# Mutations in a minibinder against a streptococcal DUF5082 protein

The target was a DUF5082 domain-containing protein from Streptococcus.

Target sequence: MNYKERIAALKTFKAAITGGDTTDSVSGISSEISGWEGNACLKFDDYVQIIKTDCADISAKKASFLSEIDGRISQIQAIFDMEVSLNRWRLGMVYDSEDSTNNKNLIYYSISQADLDSSVRDYLLSMVY

Starting binder, the initial template: SLSEEERETEVFVAFNKEKKEALVIFASKKKDGTLSLFPLVYKNVSPEDKKFLKKIKKYEKIYKEEFQ

Predicted starting complex, target first:
């Protein structure tokens, strides 16, 4: 996935956590493995017991998890912004000083062929005048 | 010597058939042993709910790819 697709996926994931059918209560949850879909393991049982013991901190855990998602979104945005900044010079190239239409076409072609993240390429192409 | 980006990540699913609820745990463990556990409870789901299982598999993929 390109940078913009990764950001969109993380925003969708965050929205599902923030406003979904989630609850902070784990008090009535069975850790027994009978009839399970997926991996059954002692590690899951251990983790359920830890969560039940820390029940008063569930809201803090949710806030911390949402903050981690936001941090990752910000990191990817910064990588996108940096790659745009490092390649912005392509928009100012003068390949043909006598034919501005041809110069625009050559700028477009140069960016189209550059080894860039596809979201960065698309952004720079949208800025070609 | 390894960055915090090298975390062990796992997603667990358990069902309470009586309540028709699922517990999903997003787990990660850093090399220093720091354990992060985040639970989500989903209502009106069963182990046979293909749409729910597909959604959780999607969240597992995002979590593992972005947080290791």

Nothing was assayed; all structures and effects on binding were model predictions.

## Y42->F and Y59->H

Binder Y42 grazed target D21, and binder Y59 lay against target F13 and A16. The mutations probably left predicted binding about as tight, and the template was kept. F42 met target T22, while H59 retained the tyrosine's partners, suggesting that neither hydroxyl was essential in this template.

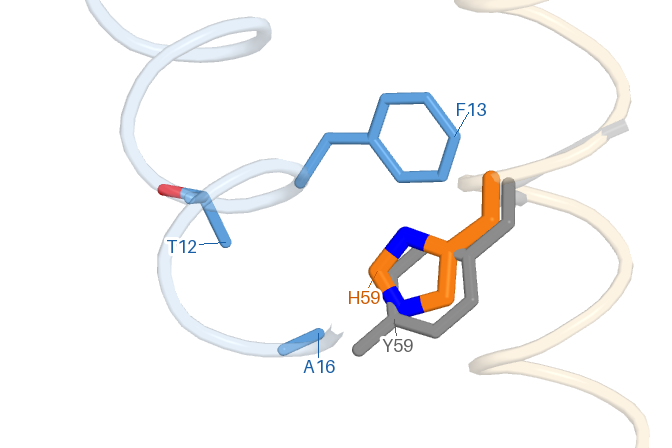
Y59->H beside target T12, F13 and A16, with the old side chain gray, the new one orange and target residues blue. These views use one predicted model apiece and draw its polar contacts as dashes; a bond that most other predictions lack is treated as absent in the text.

## K17->R and E66->L

Binder loop residue K17 had no stable contact; helical E66 formed salt bridges with target R6 and R72. This variant was predicted to reduce affinity. R17 paired with target E37 and L66 touched target I69 and R72, but binder F67 lost target L10, I69 and R72. Removing the acid between the arginines likely outweighed the new pairing.

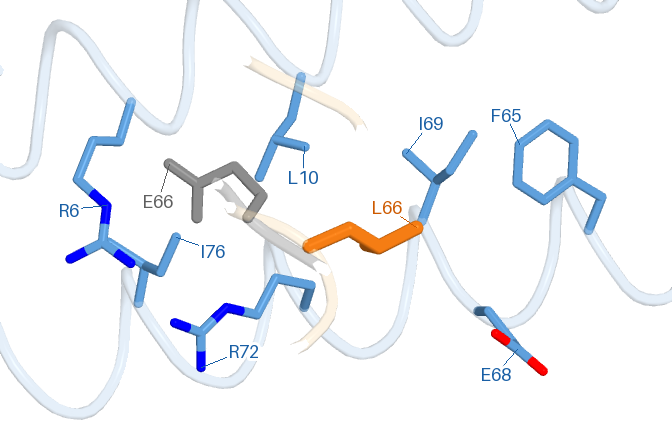
E66->L with target R6, L10, I69 and R72.

## K17->N, L23->V and E66->Y

Binder K17 was free of the target, L23 on the second strand touched target I29, and E66 bridged target R6 and R72. With these mutations, predicted binding weakened greatly. V23 added target W36 and F44, and Y66 rested against target M1, R6 and L10. Packing apparently could not replace the salt bridges, although no mutation was isolated.

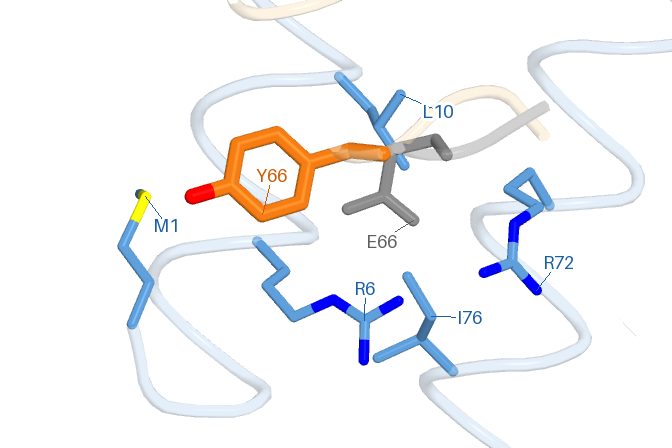
E66->Y with target M1, R6, L10 and R72.

## R7->A and P47->R

In the binder's loops, R7 paired with target E68 and P47 had no persistent partner. The mutations probably left modelled binding about as tight. Neither new residue engaged the target, but binder E8 gained a salt bridge to target K43, perhaps offsetting the lost pairing.

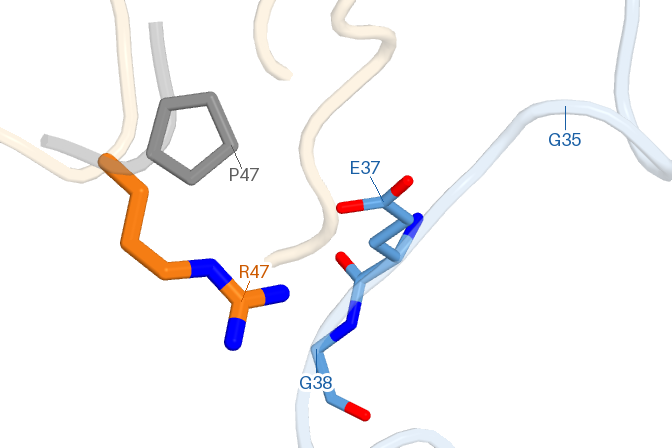
P47->R with target G35, E37 and G38.

## K17->R, I25->W and F38->V

Binder K17 lacked a partner, I25 on the second strand touched target F44 and I51, and F38 on the third touched target I17, K61, K62 and F65. The variant enhanced predicted affinity and became the template. R17 paired with target E37, W25 additionally reached target Y47 and V48, and V38 kept all its predecessor's partners but I17. The broad indole plausibly covered the hydrophobic helix face more fully, though the contributions were not separable.

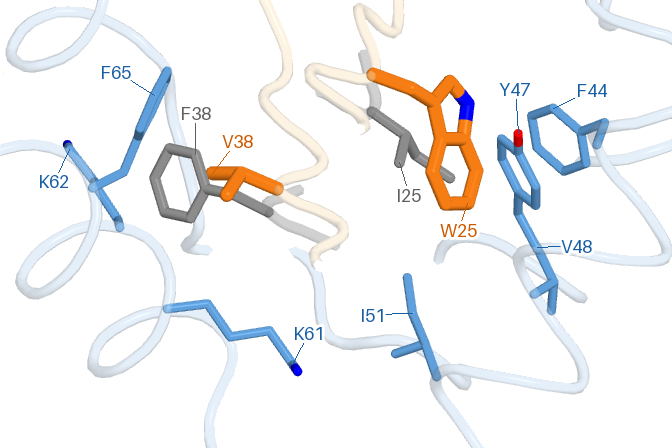
I25->W and F38->V with target F44, Y47, V48, I51, K61, K62 and F65.

## V38->Y and L40->V

On the binder's third strand, V38 contacted target K61, K62 and F65, and L40 contacted target I17, G20 and K62. With both replaced, computed binding weakened sharply. Both positions lost K62, V40 exchanged target I17 for T22, and binder P39 left target I58. Enlarging one side chain while shortening the other may have unseated the strand.

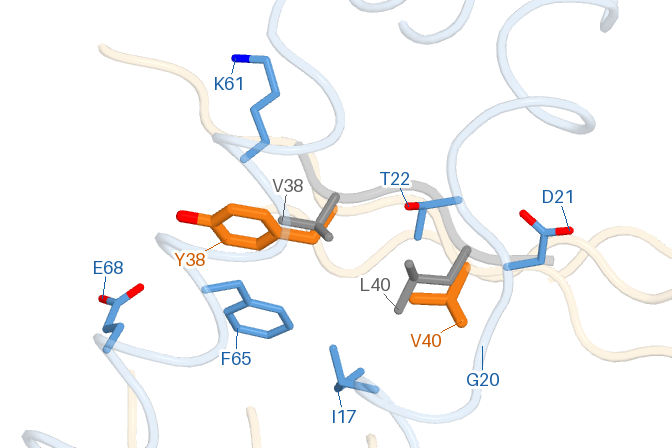
V38->Y and L40->V with target I17, G20, T22, K61 and F65.

## F15->R, V38->D and V41->T

Binder F15 and V41 made backbone hydrogen bonds to target E37 and D21, respectively, while V38 touched target K61, K62 and F65. The mutations were predicted to leave the binder far less tightly bound. It adopted a different pose, with R15 and D38 disengaged and T41 against target T12 and F13. Charge beside target F65 may have been unfavorable, but the rearrangement obscured the cause.

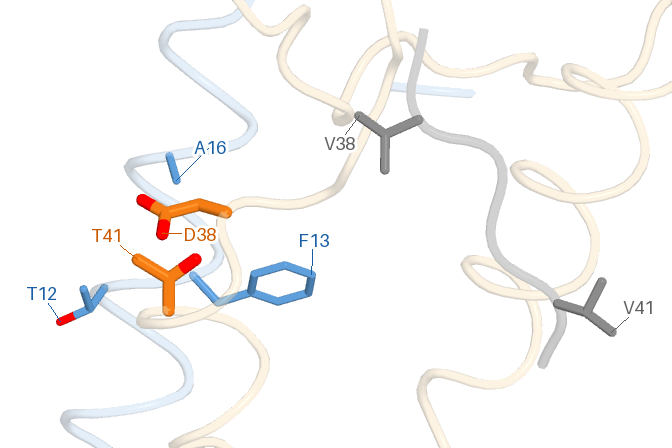
V41->T and V38->D with target T12, F13 and A16, the old binder overlaid on the new pose.

## A14->S and Y59->I

Binder A14, on the first strand, touched target W36 and F44; helical Y59 touched target F13 and A16. This variant was affinity-enhancing in the model and became the template. S14 kept only W36, and I59 kept both partners. Elsewhere, binder L23, Y42 and K55 gained target I29, G19 and A16, respectively. The local contacts did not explain the gain, which may have reflected subtle reseating.

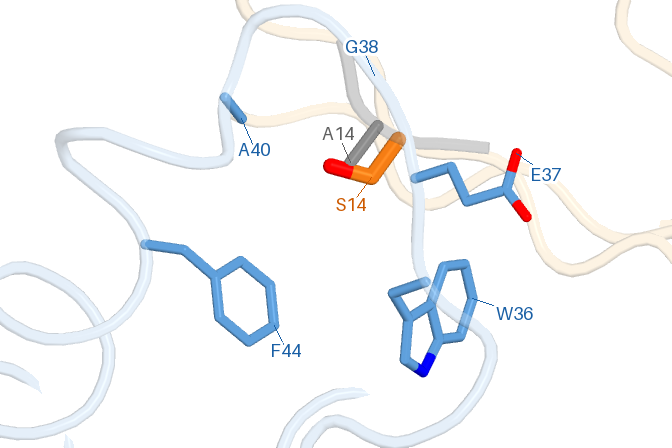
A14->S with target W36, E37, G38, A40 and F44.

## L2->Y and F26->D

Binder loop residue L2 brushed target Q75, whereas F26 on the second strand nestled against target F13, I17 and F65. With these mutations, predicted binding weakened greatly. The pose shifted, Y2 found no lasting partner, and D26 only skimmed target Y47. A carboxylate, costly to strip of water, presumably could not occupy the phenylalanine's nonpolar site.

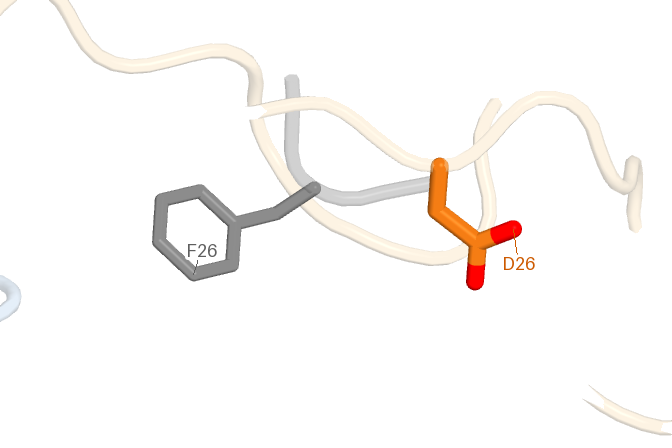
F26->D, with the old binder overlaid on the new pose and no target residue near enough to draw.

## S14->N and L40->E

Binder S14 touched target W36, and L40 touched target I17, G20 and K62. The mutations probably left modelled binding less tight. N14 added target I29, while E40 hydrogen-bonded to the target G19 backbone and paired with target K62. However, binder W25 lost target Y47 and V48, suggesting that the polar gains came at the expense of hydrophobic packing.

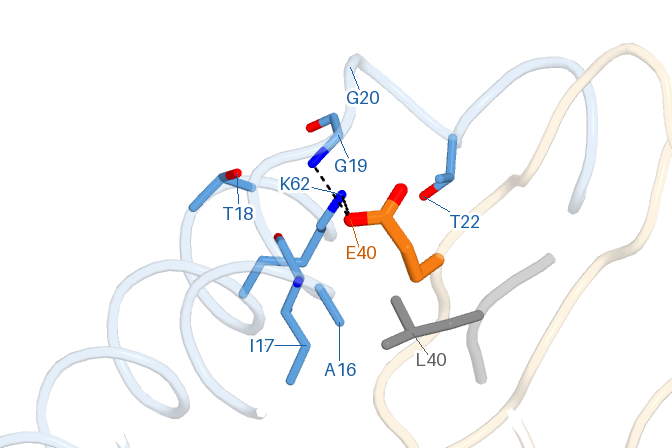
L40->E with target I17, G19, G20 and K62.

## S14->A and V38->F

Binder S14 lay against target W36, and V38 against target K61 and F65. Restoring both starting residues was a predicted affinity-reducing change. A14 kept W36 and F38 added target K62, but binder F26 lost target F13 and F65. The larger ring may have displaced F26, although neither reversion was tested alone.

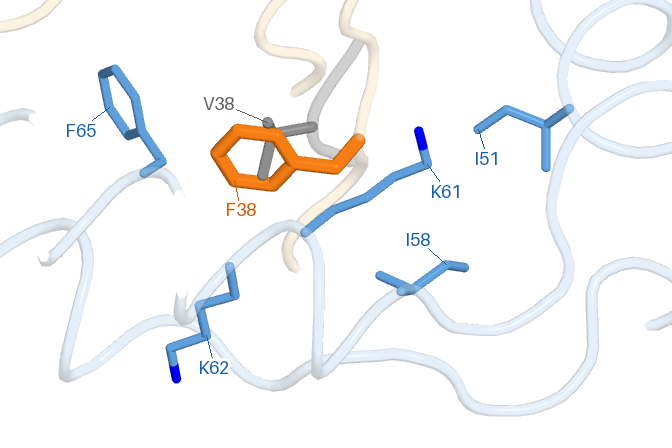
V38->F with target I58, K61, K62 and F65.

## L35->M, L37->F and Y42->R

Along the binder's third strand, L35 touched target Y47, and L37 touched target Y47, I50 and I51. Binder Y42 hydrogen-bonded to the target A16 backbone and covered target G19 and G20. With these mutations, expected binding fell steeply. M35 scarcely reached Y47, F37 lost I50, and R42 disengaged. Losing a flat ring suited to the glycine-rich loop likely contributed.

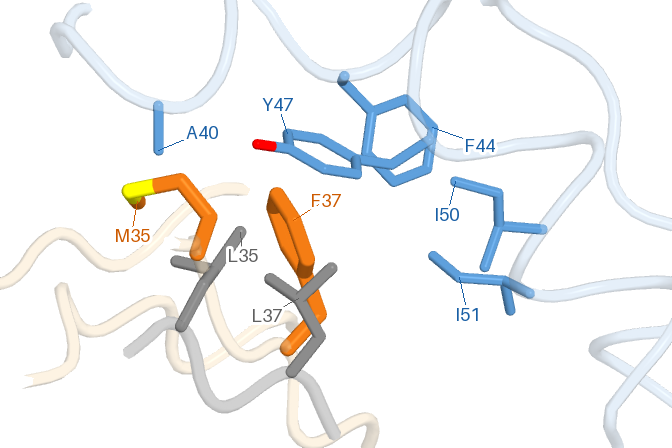
L37->F and L35->M with target F44, Y47, I50 and I51.

## Y42->M and K58->Y

Binder Y42 engaged target A16, G19 and G20, while helical K58 grazed target T12. The mutations were predicted to leave the binder much less tightly bound. Y58 met target A9, T12 and F13, but M42 touched only target T22, and binder V41 lost its backbone bond to target D21. Y42 had perhaps held the strand against that loop in this template.

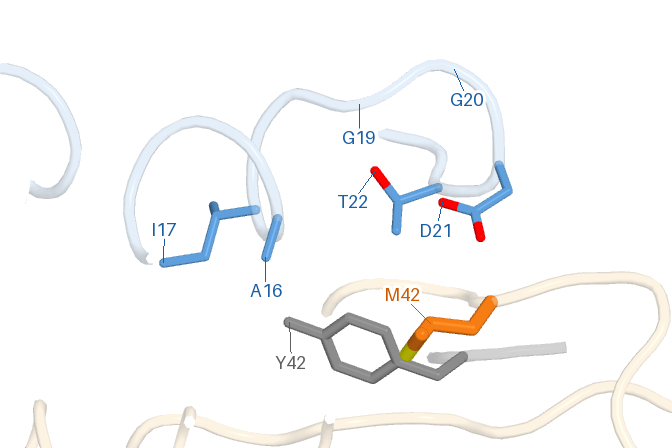
Y42->M with target A16, G19, G20, D21 and T22.

## F12->M, L35->M and L37->V

Binder F12, on the first strand, contacted target A40, K43 and Y47. Binder L35 and L37 also met Y47, with L37 reaching target I50 and I51. The variant was approximately affinity-neutral in the model, and the template was kept. M12 preserved its partners, V37 lost I51, and M35 gained I50. This surface seemed to accept several nonpolar shapes.

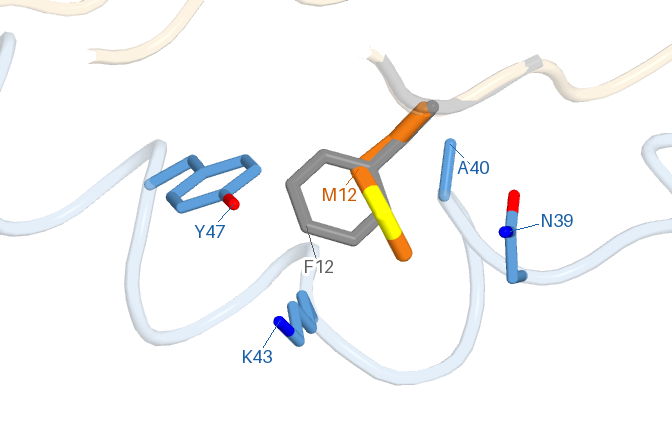
F12->M with target N39, A40, K43 and Y47.

## L37->P and L40->I

Binder L37 rested on target Y47, I50 and I51, and L40 on target I17, G20 and K62. With these mutations, predicted binding weakened. I40 kept its partners, but P37 lost I51, and binder V38 and P39 lost target K61 and I58, respectively. Proline, rigid and lacking a backbone NH, may have distorted the strand.

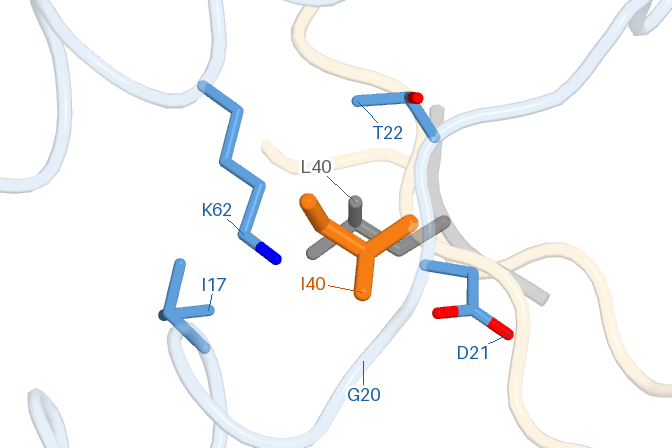
L40->I with target I17, G20 and K62.

## R7->M, K43->L and E66->D

These binder residues all formed salt bridges: R7 with target E68, K43 with target D21, and E66 with target R6 and R72. The mutations probably left computed binding far weaker. The binder could not be placed reliably, so its new contacts were unknown. Removing positive charges while shortening the acid may have disrupted too much charge pairing.

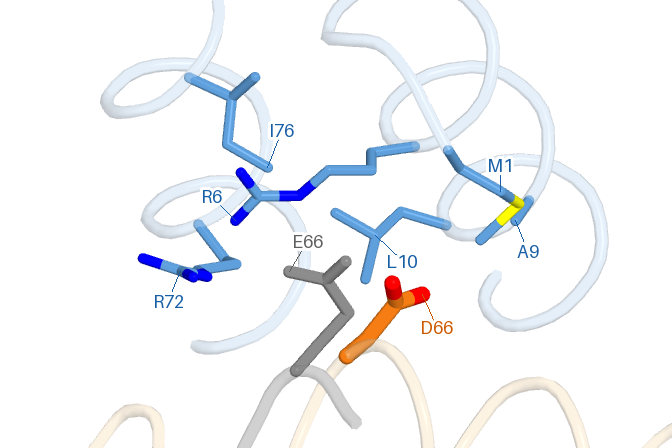
E66->D with target R6, L10 and R72, the variant overlaid on the template's pose.

## A22->N and V41->R

Binder A22, on the second strand, lightly touched target W36; V41 bonded to the target D21 backbone and contacted target S25. This variant was predicted to reduce affinity greatly. No trustworthy arrangement of the complex emerged, so crowding of the backbone pairing by arginine remained a conjecture.

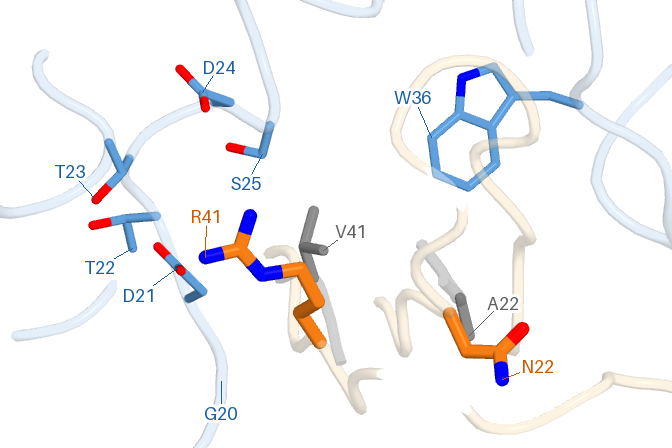
V41->R and A22->N with target D21, S25 and W36, the variant overlaid on the template's pose.

## The design carrying A14->S, K17->R, I25->W, F38->V and Y59->I

The last template was the best overall, with a confidently modelled interface and far better predicted binding than the starting binder.

Final sequence: SLSEEERETEVFVSFNREKKEALVWFASKKKDGTLSLVPLVYKNVSPEDKKFLKKIKKIEKIYKEEFQ

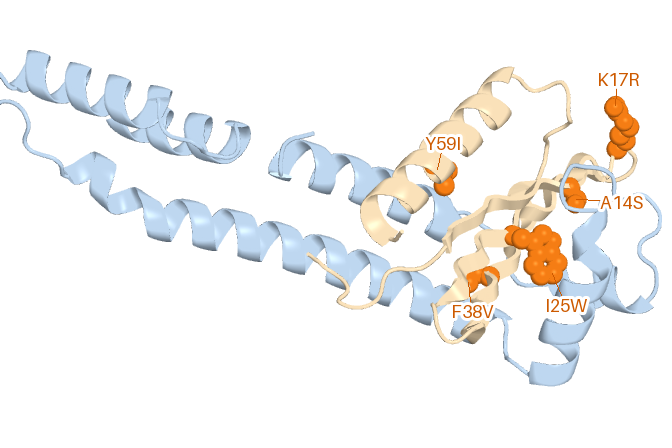
The final complex, with the target pale blue, the binder pale orange and side chains differing from the start as orange spheres.

## What the target wants from a binder

The predictions favored hydrophobic strands laid against the target's helices. Binder W25 covered target F44, Y47, V48 and I51, while binder F26 met target F13, I17 and F65. Compact valine at 38 and leucine at 40 accompanied the best results, and positions 12, 35 and 37 tolerated some nonpolar exchange around target Y47. On the binder helix, I59, I62, Y63 and F67 gathered around target F13.

Polar anchors completed the favored interface: binder E66 between target R6 and R72, binder R17 beside target E37, binder Y42 bonded to target A16, and backbone pairing from binder F15 and V41. A small serine at 14 sat against target W36.

Because mutations always came in groups, individual preferences remained inferences. The predictions argued against acids at binder positions 26, 38 and 40, aromatic bulk at 38, proline at 37, arginine at 41, nonaromatic residues at 42, and replacing E66.